A minibinder for methylmalonyl-CoA mutase

Our target is methylmalonyl-CoA mutase from Actinomycetes, an enzyme that uses vitamin B12 to rearrange methylmalonyl-CoA into succinyl-CoA. The chain we are working with may be just one domain of it.

Here is the target sequence: MKRYKALIAKAGLDAHERGVHVVARGLRDSGFETVVLGLRTTPDRLVAAAVQEDVDVIGISSLAGGHMHFVKNVTAILREQDFDPVLVVGGVIPKEDLEALTQLGVDAVFGSGSLVQDMAETIRNLCDSKQTSDYVNEEITK

And here is the starting binder, 87 residues long: GYYEDKLIEIGQLLKEGKKDEARKALRNLIEEYARDNNLYGPEADESIDLIEDIVFDFFESYGDDAYDYIYDYKENIVNFFDQIFNQ

This is the structural model for those sequences.
Amino acid sequence: MKRYKALIAKAGLDAHERGVHVVARGLRDSGFETVVLGLRTTPDRLVAAAVQEDVDVIGISSLAGGHMHFVKNVTAILREQDFDPVLVVGGVIPKEDLEALTQLGVDAVFGSGSLVQDMAETIRNLCDSKQTSDYVNEEITK
Amino acid sequence: GYYEDKLIEIGQLLKEGKKDEARKALRNLIEEYARDNNLYGPEADESIDLIEDIVFDFFESYGDDAYDYIYDYKENIVNFFDQIFNQ
């Protein structure tokens, strides 16, 4: 089983710590390597760390709001760096934000009631699909 | 309310390129919040420093988006003050 690396951060000004560590522990128990970034993680610091660690996944947790501006800035920097990991957002996410998050490039959104086991399965499938998609595209062009 | 209105004023200073004035205004607001909530002493002083540093880092990180971020999420920013003081 491929051991994907996930970097987990909070979306902006949010001092809640337990949720991100619970998610990180659950992903670790599901076979992910995880890094949790702390309270002072701005979008540019998040992307710099993600590039440095060559992560497969960026997970952004929003319990306090502000995720739209945070994600907008993260995705802009990812495009500048030509770095395209699986990008997921979770937490308290209004349904009206789902379309906008998808348009920004978010691959999956998890509500506050999501089980970490289900999130891990979804994230792994997304990671596997990026590898399979590259393989399928080569066959089509042959 | 009052703190949110002050945050909008800070956002306007940032929009005008007045970063030093904006940071000073932010610190004054956090100190006022602490006084209004009877938060005194070394732990409160540490929290004030921490809130100022973190909040201003995010404002600078958002650059031209900072005003819109503040305008849209001013209540969440005030809630962040409370979160840090109550750690």
């Amino acid at each position: 089983m491929k051991r994907y690396k996930a970097l987990i951060a909070k979306a902006g000004l949010d001092a809640h710590e337990r949720g991100v560590h619970v998610v990180a522990r659950g992903l670790r128990d599901s076979g992910f390597e995880t890094v949790v970034l702390g309270l002072r993680t701005t979008p540019d610091r998040l992307v710099a760390a993600a590039v440095q660690e060559d992560v497969d996944v960026i997970g952004i947790s929003s319990l306090a709001g502000g995720h739209m501006h945070f994600v907008k800035n993260v995705t802009a920097i990812l495009r500048e760096q030509d770095f395209d990991p699986v990008l997921v957002v979770g937490g308290v996410i209004p349904k009206e934000d789902l379309e906008a998050l998808t348009q920004l490039g978010v691959d999956a959104v998890f509500g506050s009631g999501s089980l970490v086991q289900d999130m891990a399965e979804t994230i792994r499938n997304l990671c596997d699909s990026k590898q399979t998609s590259d393989y399928v595209n080569e066959e089509i062009t042959k | 309310g009052y703190y949110e209105d002050k945050l909008i004023e800070i956002g306007q200073l940032l929009k005008e390129g007045k970063k030093d004035e904006a940071r000073k205004a932010l610190r004054n607001l956090i100190e006022e919040y602490a006084r209004d909530n009877n938060l005194y002493g070394p732990e409160a002083d540490e929290s004030i420093d921490l809130i100022e540093d973190i909040v201003f880092d995010f404002f600078e990180s958002y650059g031209d988006d900072a005003y819109d971020y503040i305008y849209d999420y001013k209540e969440n920013i005030v809630n962040f003050f409370d979160q840090i003081f109550n750690q």

The site on the target combines loops with helices. The loops present Gly12 through His16, Leu39, Arg40, Thr42 and Ala64 through Gly66. The helices add Pro43, Asp44, Arg45, His69, Phe70, Lys72 and Asn73. The binder meets this surface with its third and fourth helices.

Every structure and binding effect here is computed, not measured. Each substitution is made in the binder and compared with the baseline, the best design up to that point.

We begin with F58Y, on the third helix, and the variant's predicted hold on the target is looser. The binder's Phe58 lies against the target's Gly12, Leu13, Thr41, Thr42 and Phe70. Tyrosine keeps these neighbours and adds hydrogen bonds to the backbone of Gly12 and Thr41. Perhaps those bonds do not repay the cost of fitting a hydroxyl into a close, partly greasy space.

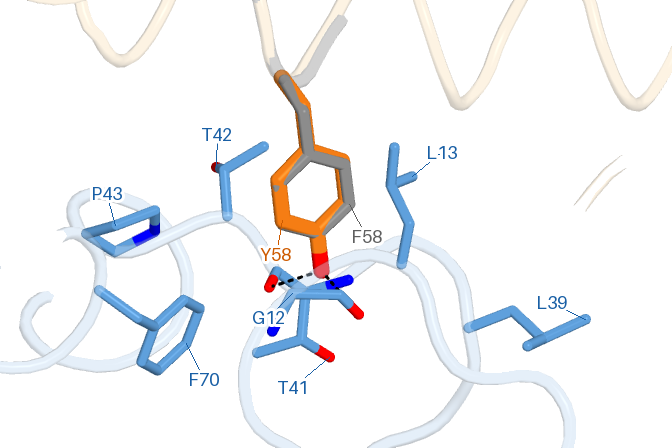
F58Y beside the target's Gly12, Leu13, Thr41 and Phe70, with the old side chain gray, the new one orange and target residues blue. Each close-up shows one of several predicted models, with close polar atoms joined by dashes; a bond that most other predictions lack is treated as absent in the text.

F80E, on the fourth helix, makes the binder bind far worse in the prediction. Phe80 covers the target's Leu13, Asp14, Ala15 and Leu39, and with glutamate no reliable complex emerges. A negative charge is probably a poor match for a mostly nonpolar patch that already has an aspartate at its edge.

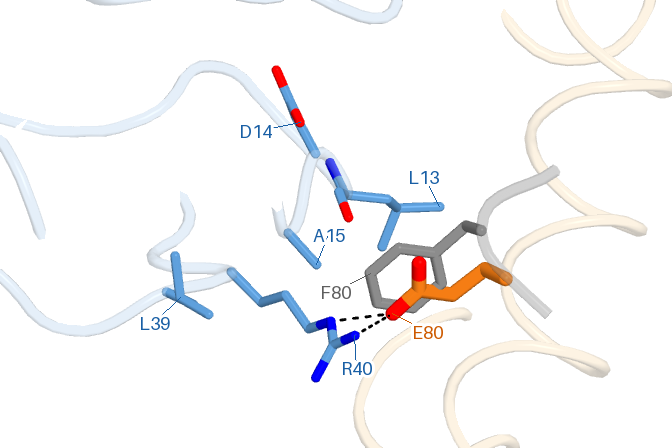
F80E with the target's Leu13, Asp14, Ala15 and Leu39.

Following F58L, predicted binding is enhanced. Leucine keeps the target's Gly12, Leu13 and Phe70 but gives up Thr41 and Thr42. Elsewhere, the binder's Asp53 gains a salt bridge to Arg40, its Tyr62 hydrogen-bonds to the backbone of Phe70, and its Asp65 settles against His69. A smaller hydrophobic side chain may let the surrounding helices seat better. F58L becomes the baseline.

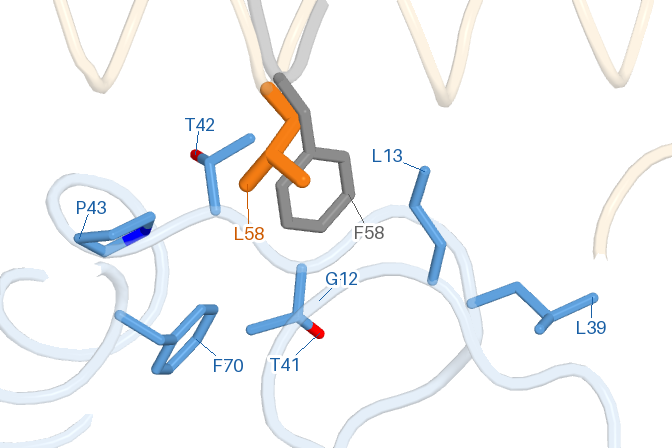
F58L among the target's Gly12, Leu13, Thr42 and Phe70.

With E31K, the modelled grip is about as tight as before. This position is on the second helix, where neither glutamate nor lysine makes lasting contact with the target, which may be why reversing the charge matters so little. The binder's Leu58 picks up Thr42 while its Phe80 loses Ala15. We keep Glu31.

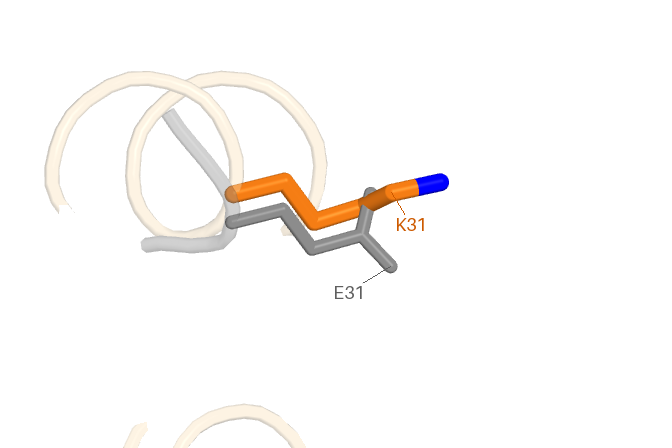
E31K, with no target residue near enough to draw.

Next is Y73F, and the computed hold is far looser. The binder's Tyr73, on the fourth helix, rests against the target's Gly65, Gly66 and His69. Removing only its hydroxyl leaves the binder without a dependable placement. Glycines leave their backbone exposed, so a polar group may be useful here, although the tyrosine shows no specific hydrogen bond.

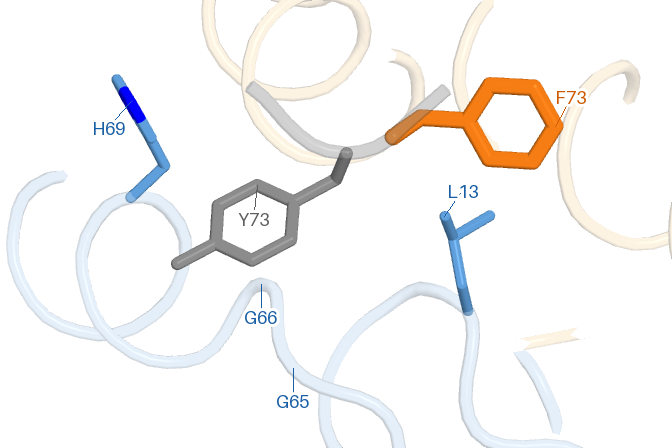
Y73F next to the target's Gly65, Gly66 and His69.

F80V is predicted to make the binder bind much worse. In this baseline Phe80 spans the target's Leu13, Asp14 and Ala15, and the valine variant cannot be docked with any certainty. Taken with the glutamate, this suggests that being hydrophobic is not enough: the position seems to need the reach and breadth of the ring as well.

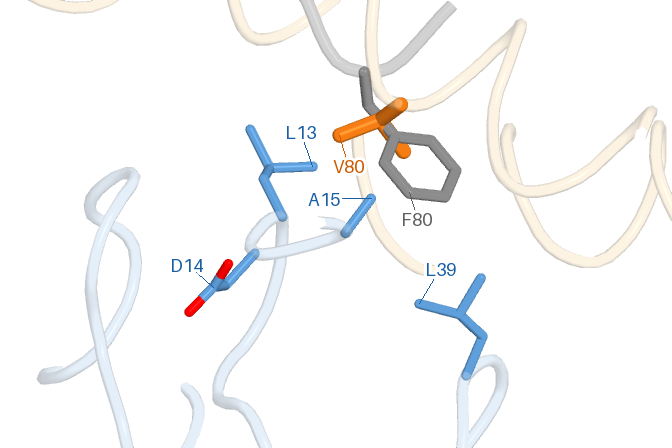
F80V facing the target's Leu13, Asp14, Ala15 and Leu39.

After Y69F, predicted binding is sharply reduced. Mind the numbers here, because the binder's Tyr69, on the fourth helix, leans on the target's His69. Phenylalanine could in principle do the same, yet the modelled complex becomes uncertain. The hydroxyl seems to matter, but the contacts do not tell us why.

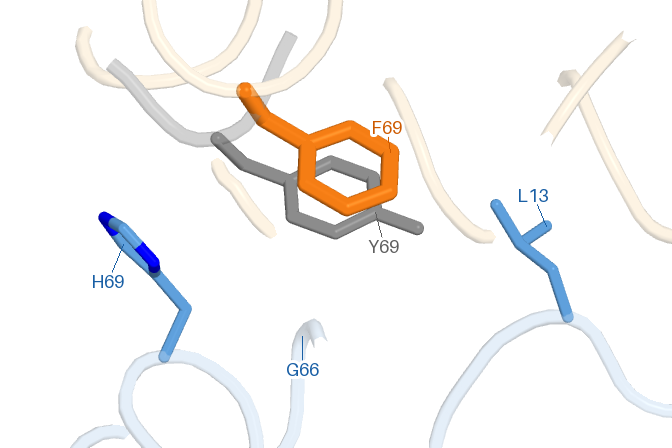
Y69F near the target's Leu13, Gly66 and His69.

The D65Y variant's expected grip is far looser than before. The binder's Asp65, on the same helix, touches and hydrogen-bonds to the target's His69, hydrogen-bonds to Asn73 and forms a salt bridge with Lys72. With tyrosine, no convincing binding arrangement appears. A bulky neutral ring presumably cannot replace a compact carboxylate in this polar network.

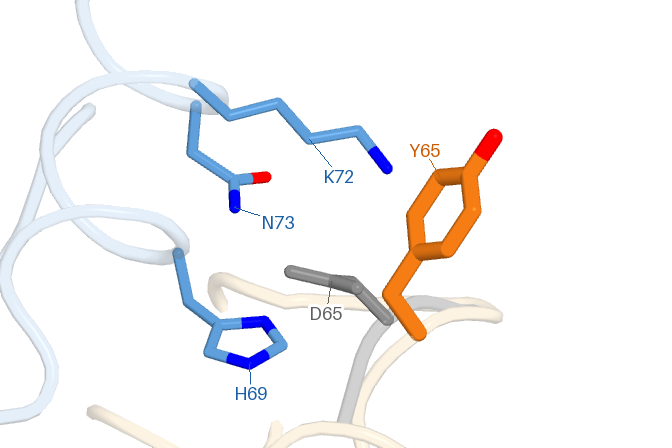
D65Y laid onto the earlier design's pose, with the target's His69, Lys72 and Asn73.

With Y73T, the predicted hold is much looser than the baseline's. Threonine has a hydroxyl, but it is short and branched, and probably cannot reach across the target's Gly65, Gly66 and His69 as tyrosine does. The binder finds no trustworthy position, so polarity alone does not appear to suffice.

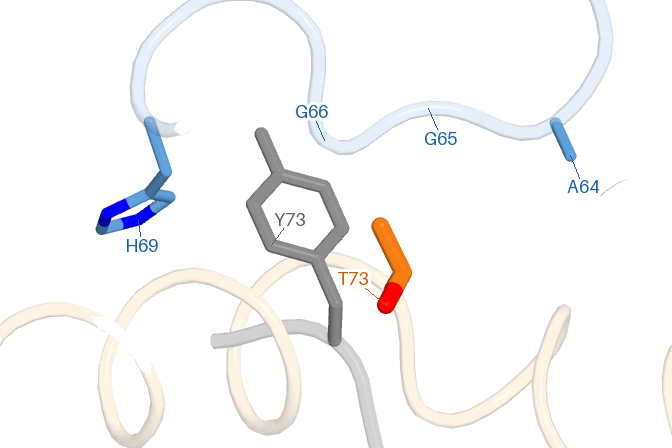
Y73T laid onto the earlier design's pose, with the target's Gly65, Gly66 and His69.

I54E makes the binder bind far worse in the model. Ile54, on the third helix, nestles against the target's Leu39 and Arg40. You might imagine glutamate pairing with that arginine, but no reliable complex forms. The likely role of this position is nonpolar contact, with the leucine and the arginine's hydrocarbon stem.

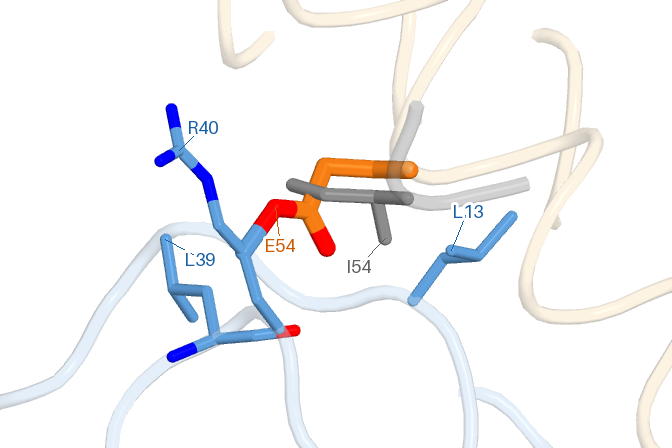
I54E alongside the target's Leu13, Leu39 and Arg40.

Following Y73H, computed binding is enhanced. Where tyrosine touched the target's Gly65, Gly66 and His69, histidine touches only Gly66, and the binder's Leu58 now reaches Thr42. So the contacts alone hardly explain the gain. One reading fits everything tried here: the position suits a flat ring with a polar group, which tyrosine and histidine offer and phenylalanine and threonine do not. Y73H joins F58L in the baseline.

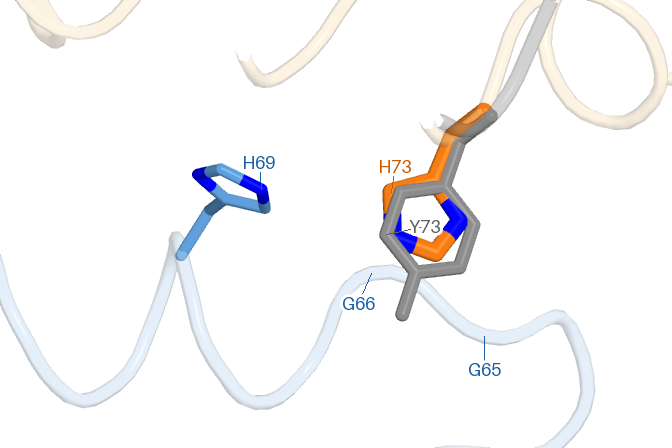
Y73H beside the target's Gly65, Gly66 and His69.

With D57Q, the predicted grip is far looser than before. The binder's Asp57, on the third helix, forms a salt bridge with the target's Arg45. Glutamine is longer and uncharged, and the variant has no well-defined place on the target. Losing the charge pair is the likeliest cause.

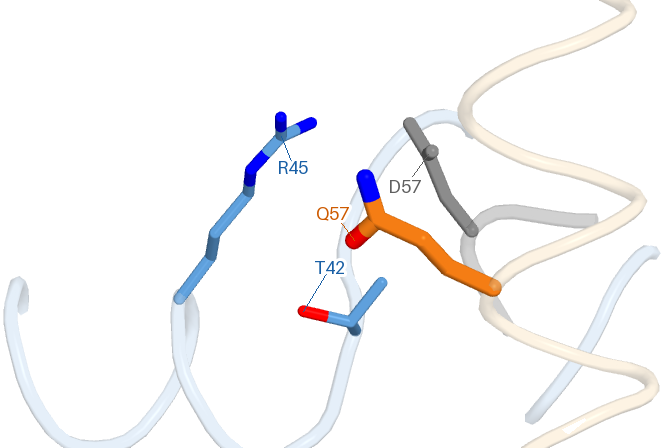
D57Q with the target's Thr42 and Arg45.

For I54M, the modelled hold is looser. Methionine still lies against the target's Leu39 and Arg40, and the binder's Asp53 and Asp57 even add contacts with Arg40, the latter a salt bridge. A nonpolar replacement costs less than glutamate did, but the stiffer, branched isoleucine may fit better than a flexible chain.

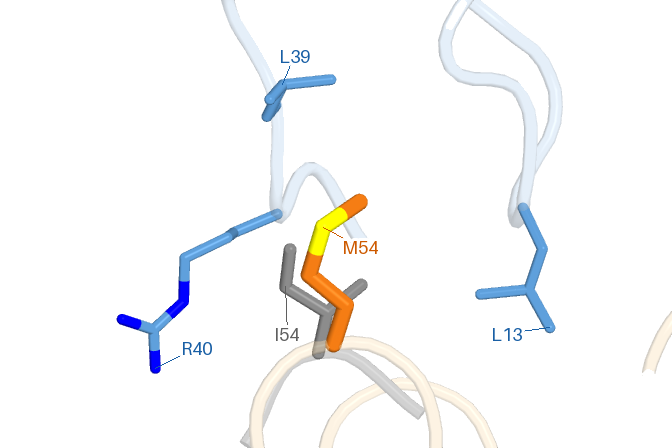
I54M alongside the target's Leu13, Leu39 and Arg40.

I77N is expected to make the binder bind much worse. Ile77, on the fourth helix, meets the target's Leu13, as do the binder's Val55, Leu58 and Phe80. Asparagine probably disrupts this hydrophobic cluster by bringing in an amide, and the prediction gives no dependable complex.

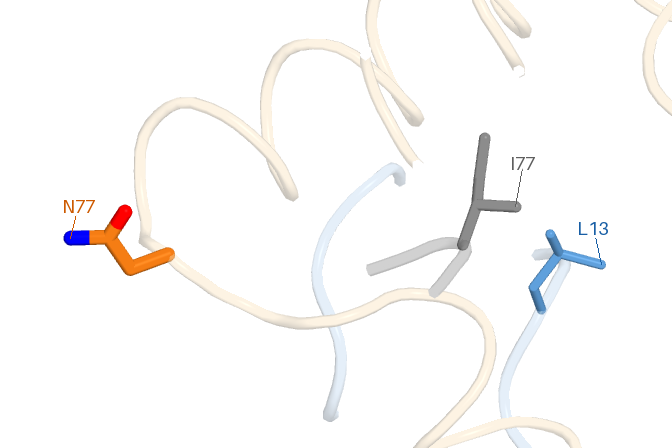
I77N laid onto the earlier design's pose, with the target's Leu13.

After D57R, predicted binding is greatly reduced. The aspartate that paired with the target's Arg45 becomes a positive charge, with the target's Arg40 also nearby, and the binder's placement turns uncertain. Repulsion may contribute, but since neutral glutamine also fared so poorly, the shared problem is probably the missing carboxylate.

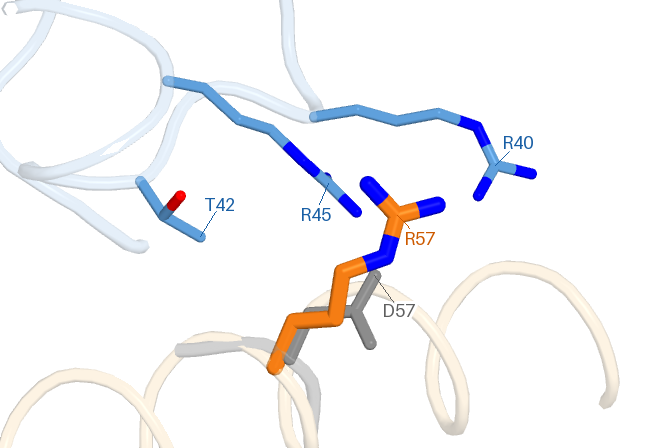
D57R laid onto the earlier design's pose, with the target's Arg40, Thr42 and Arg45.

The I84V variant's computed grip is looser than before. Ile84, near the end of the fourth helix, only grazes the target's Ala15 and Leu39. Valine, one carbon shorter, makes no lasting contact, and the binder's neighbouring Gln83 stops resting against Ala15. Even a light touch may help hold this end of the helix in place.

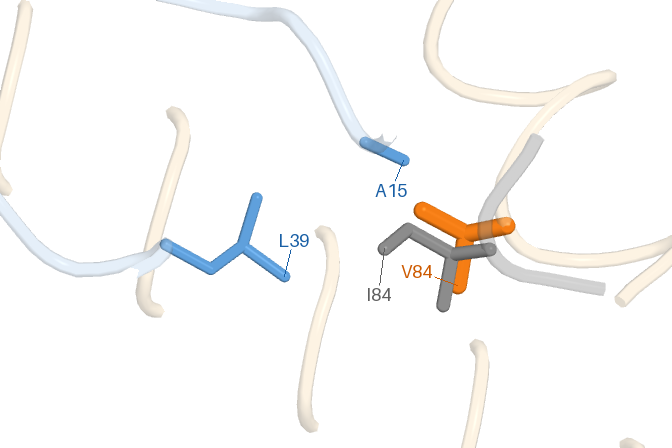
I84V near the target's Ala15 and Leu39.

With L58N, the predicted hold is far looser. Leucine touches the target's Gly12, Leu13, Thr42 and Phe70, while asparagine keeps only Leu13. Hydrogen bonds also disappear from the binder's Ser61 to Asp44, its Tyr62 to the Phe70 backbone, and its Asp65 to His69. Asparagine is close to leucine in size, so the advantage of leucine over the aromatic rings seems to depend on being nonpolar as well as smaller.

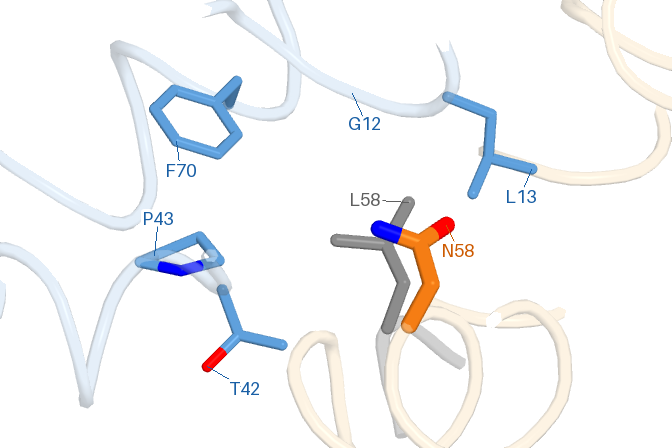
L58N among the target's Gly12, Leu13, Thr42 and Phe70.

D53E makes the binder bind far worse by prediction. Asp53, on the third helix, forms a salt bridge with the target's Arg40. Glutamate keeps the charge and adds a single methylene, yet gives no credible complex. The spacing may be strict, though the contacts do not account for so large an effect.

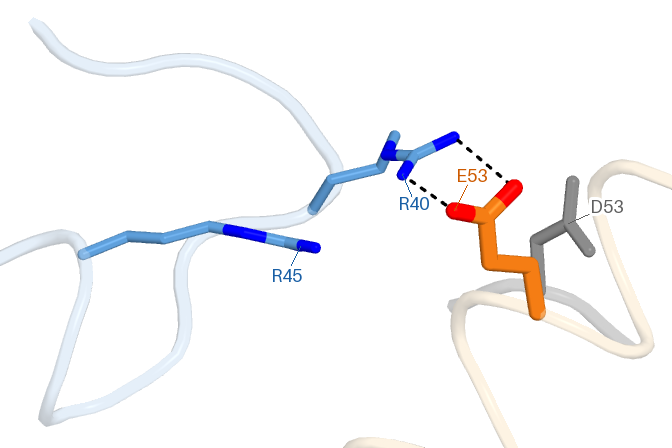
D53E with the target's Arg40 and Arg45.

The best design overall is therefore F58L/Y73H. It is predicted to bind far better than the starting design, and its interface is modelled with confidence.

Its sequence is: GYYEDKLIEIGQLLKEGKKDEARKALRNLIEEYARDNNLYGPEADESIDLIEDIVFDLFESYGDDAYDYIYDHKENIVNFFDQIFNQ

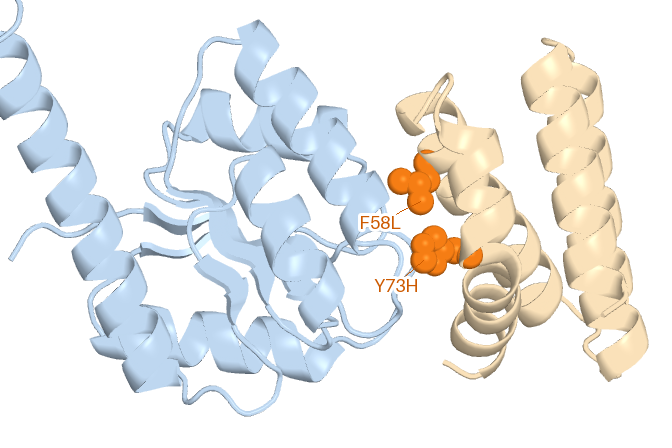
The whole final complex, with the target pale blue, the binder pale orange and the side chains changed by F58L/Y73H as orange spheres.

So what does this target want? The predictions favor a hydrophobic centre around the target's Leu13 and Leu39, supplied by the binder's Ile54, Val55, Leu58, Ile77 and Phe80, with Ile84 at the edge. Shape counts: position 58 prefers leucine to an aromatic ring, position 80 prefers its ring to valine, and positions 54 and 84 do best with isoleucine among the residues tried.

Around that centre, they favor aspartates at binder positions 53, 57 and 65, facing the target's Arg40, Arg45 and Lys72 respectively. They also favor rings that carry a polar group, with the binder's Tyr69 against the target's His69 and its His73 against Gly66. The binder's Ser61, Tyr62, Asp72, Asn76 and Gln83 add hydrogen bonds, though their importance is untested.

The changes to avoid, on these predictions, are putting polar or charged groups into the hydrophobic centre, replacing the aspartates, even with glutamate at position 53, and using a plain phenyl ring at position 69 or 73.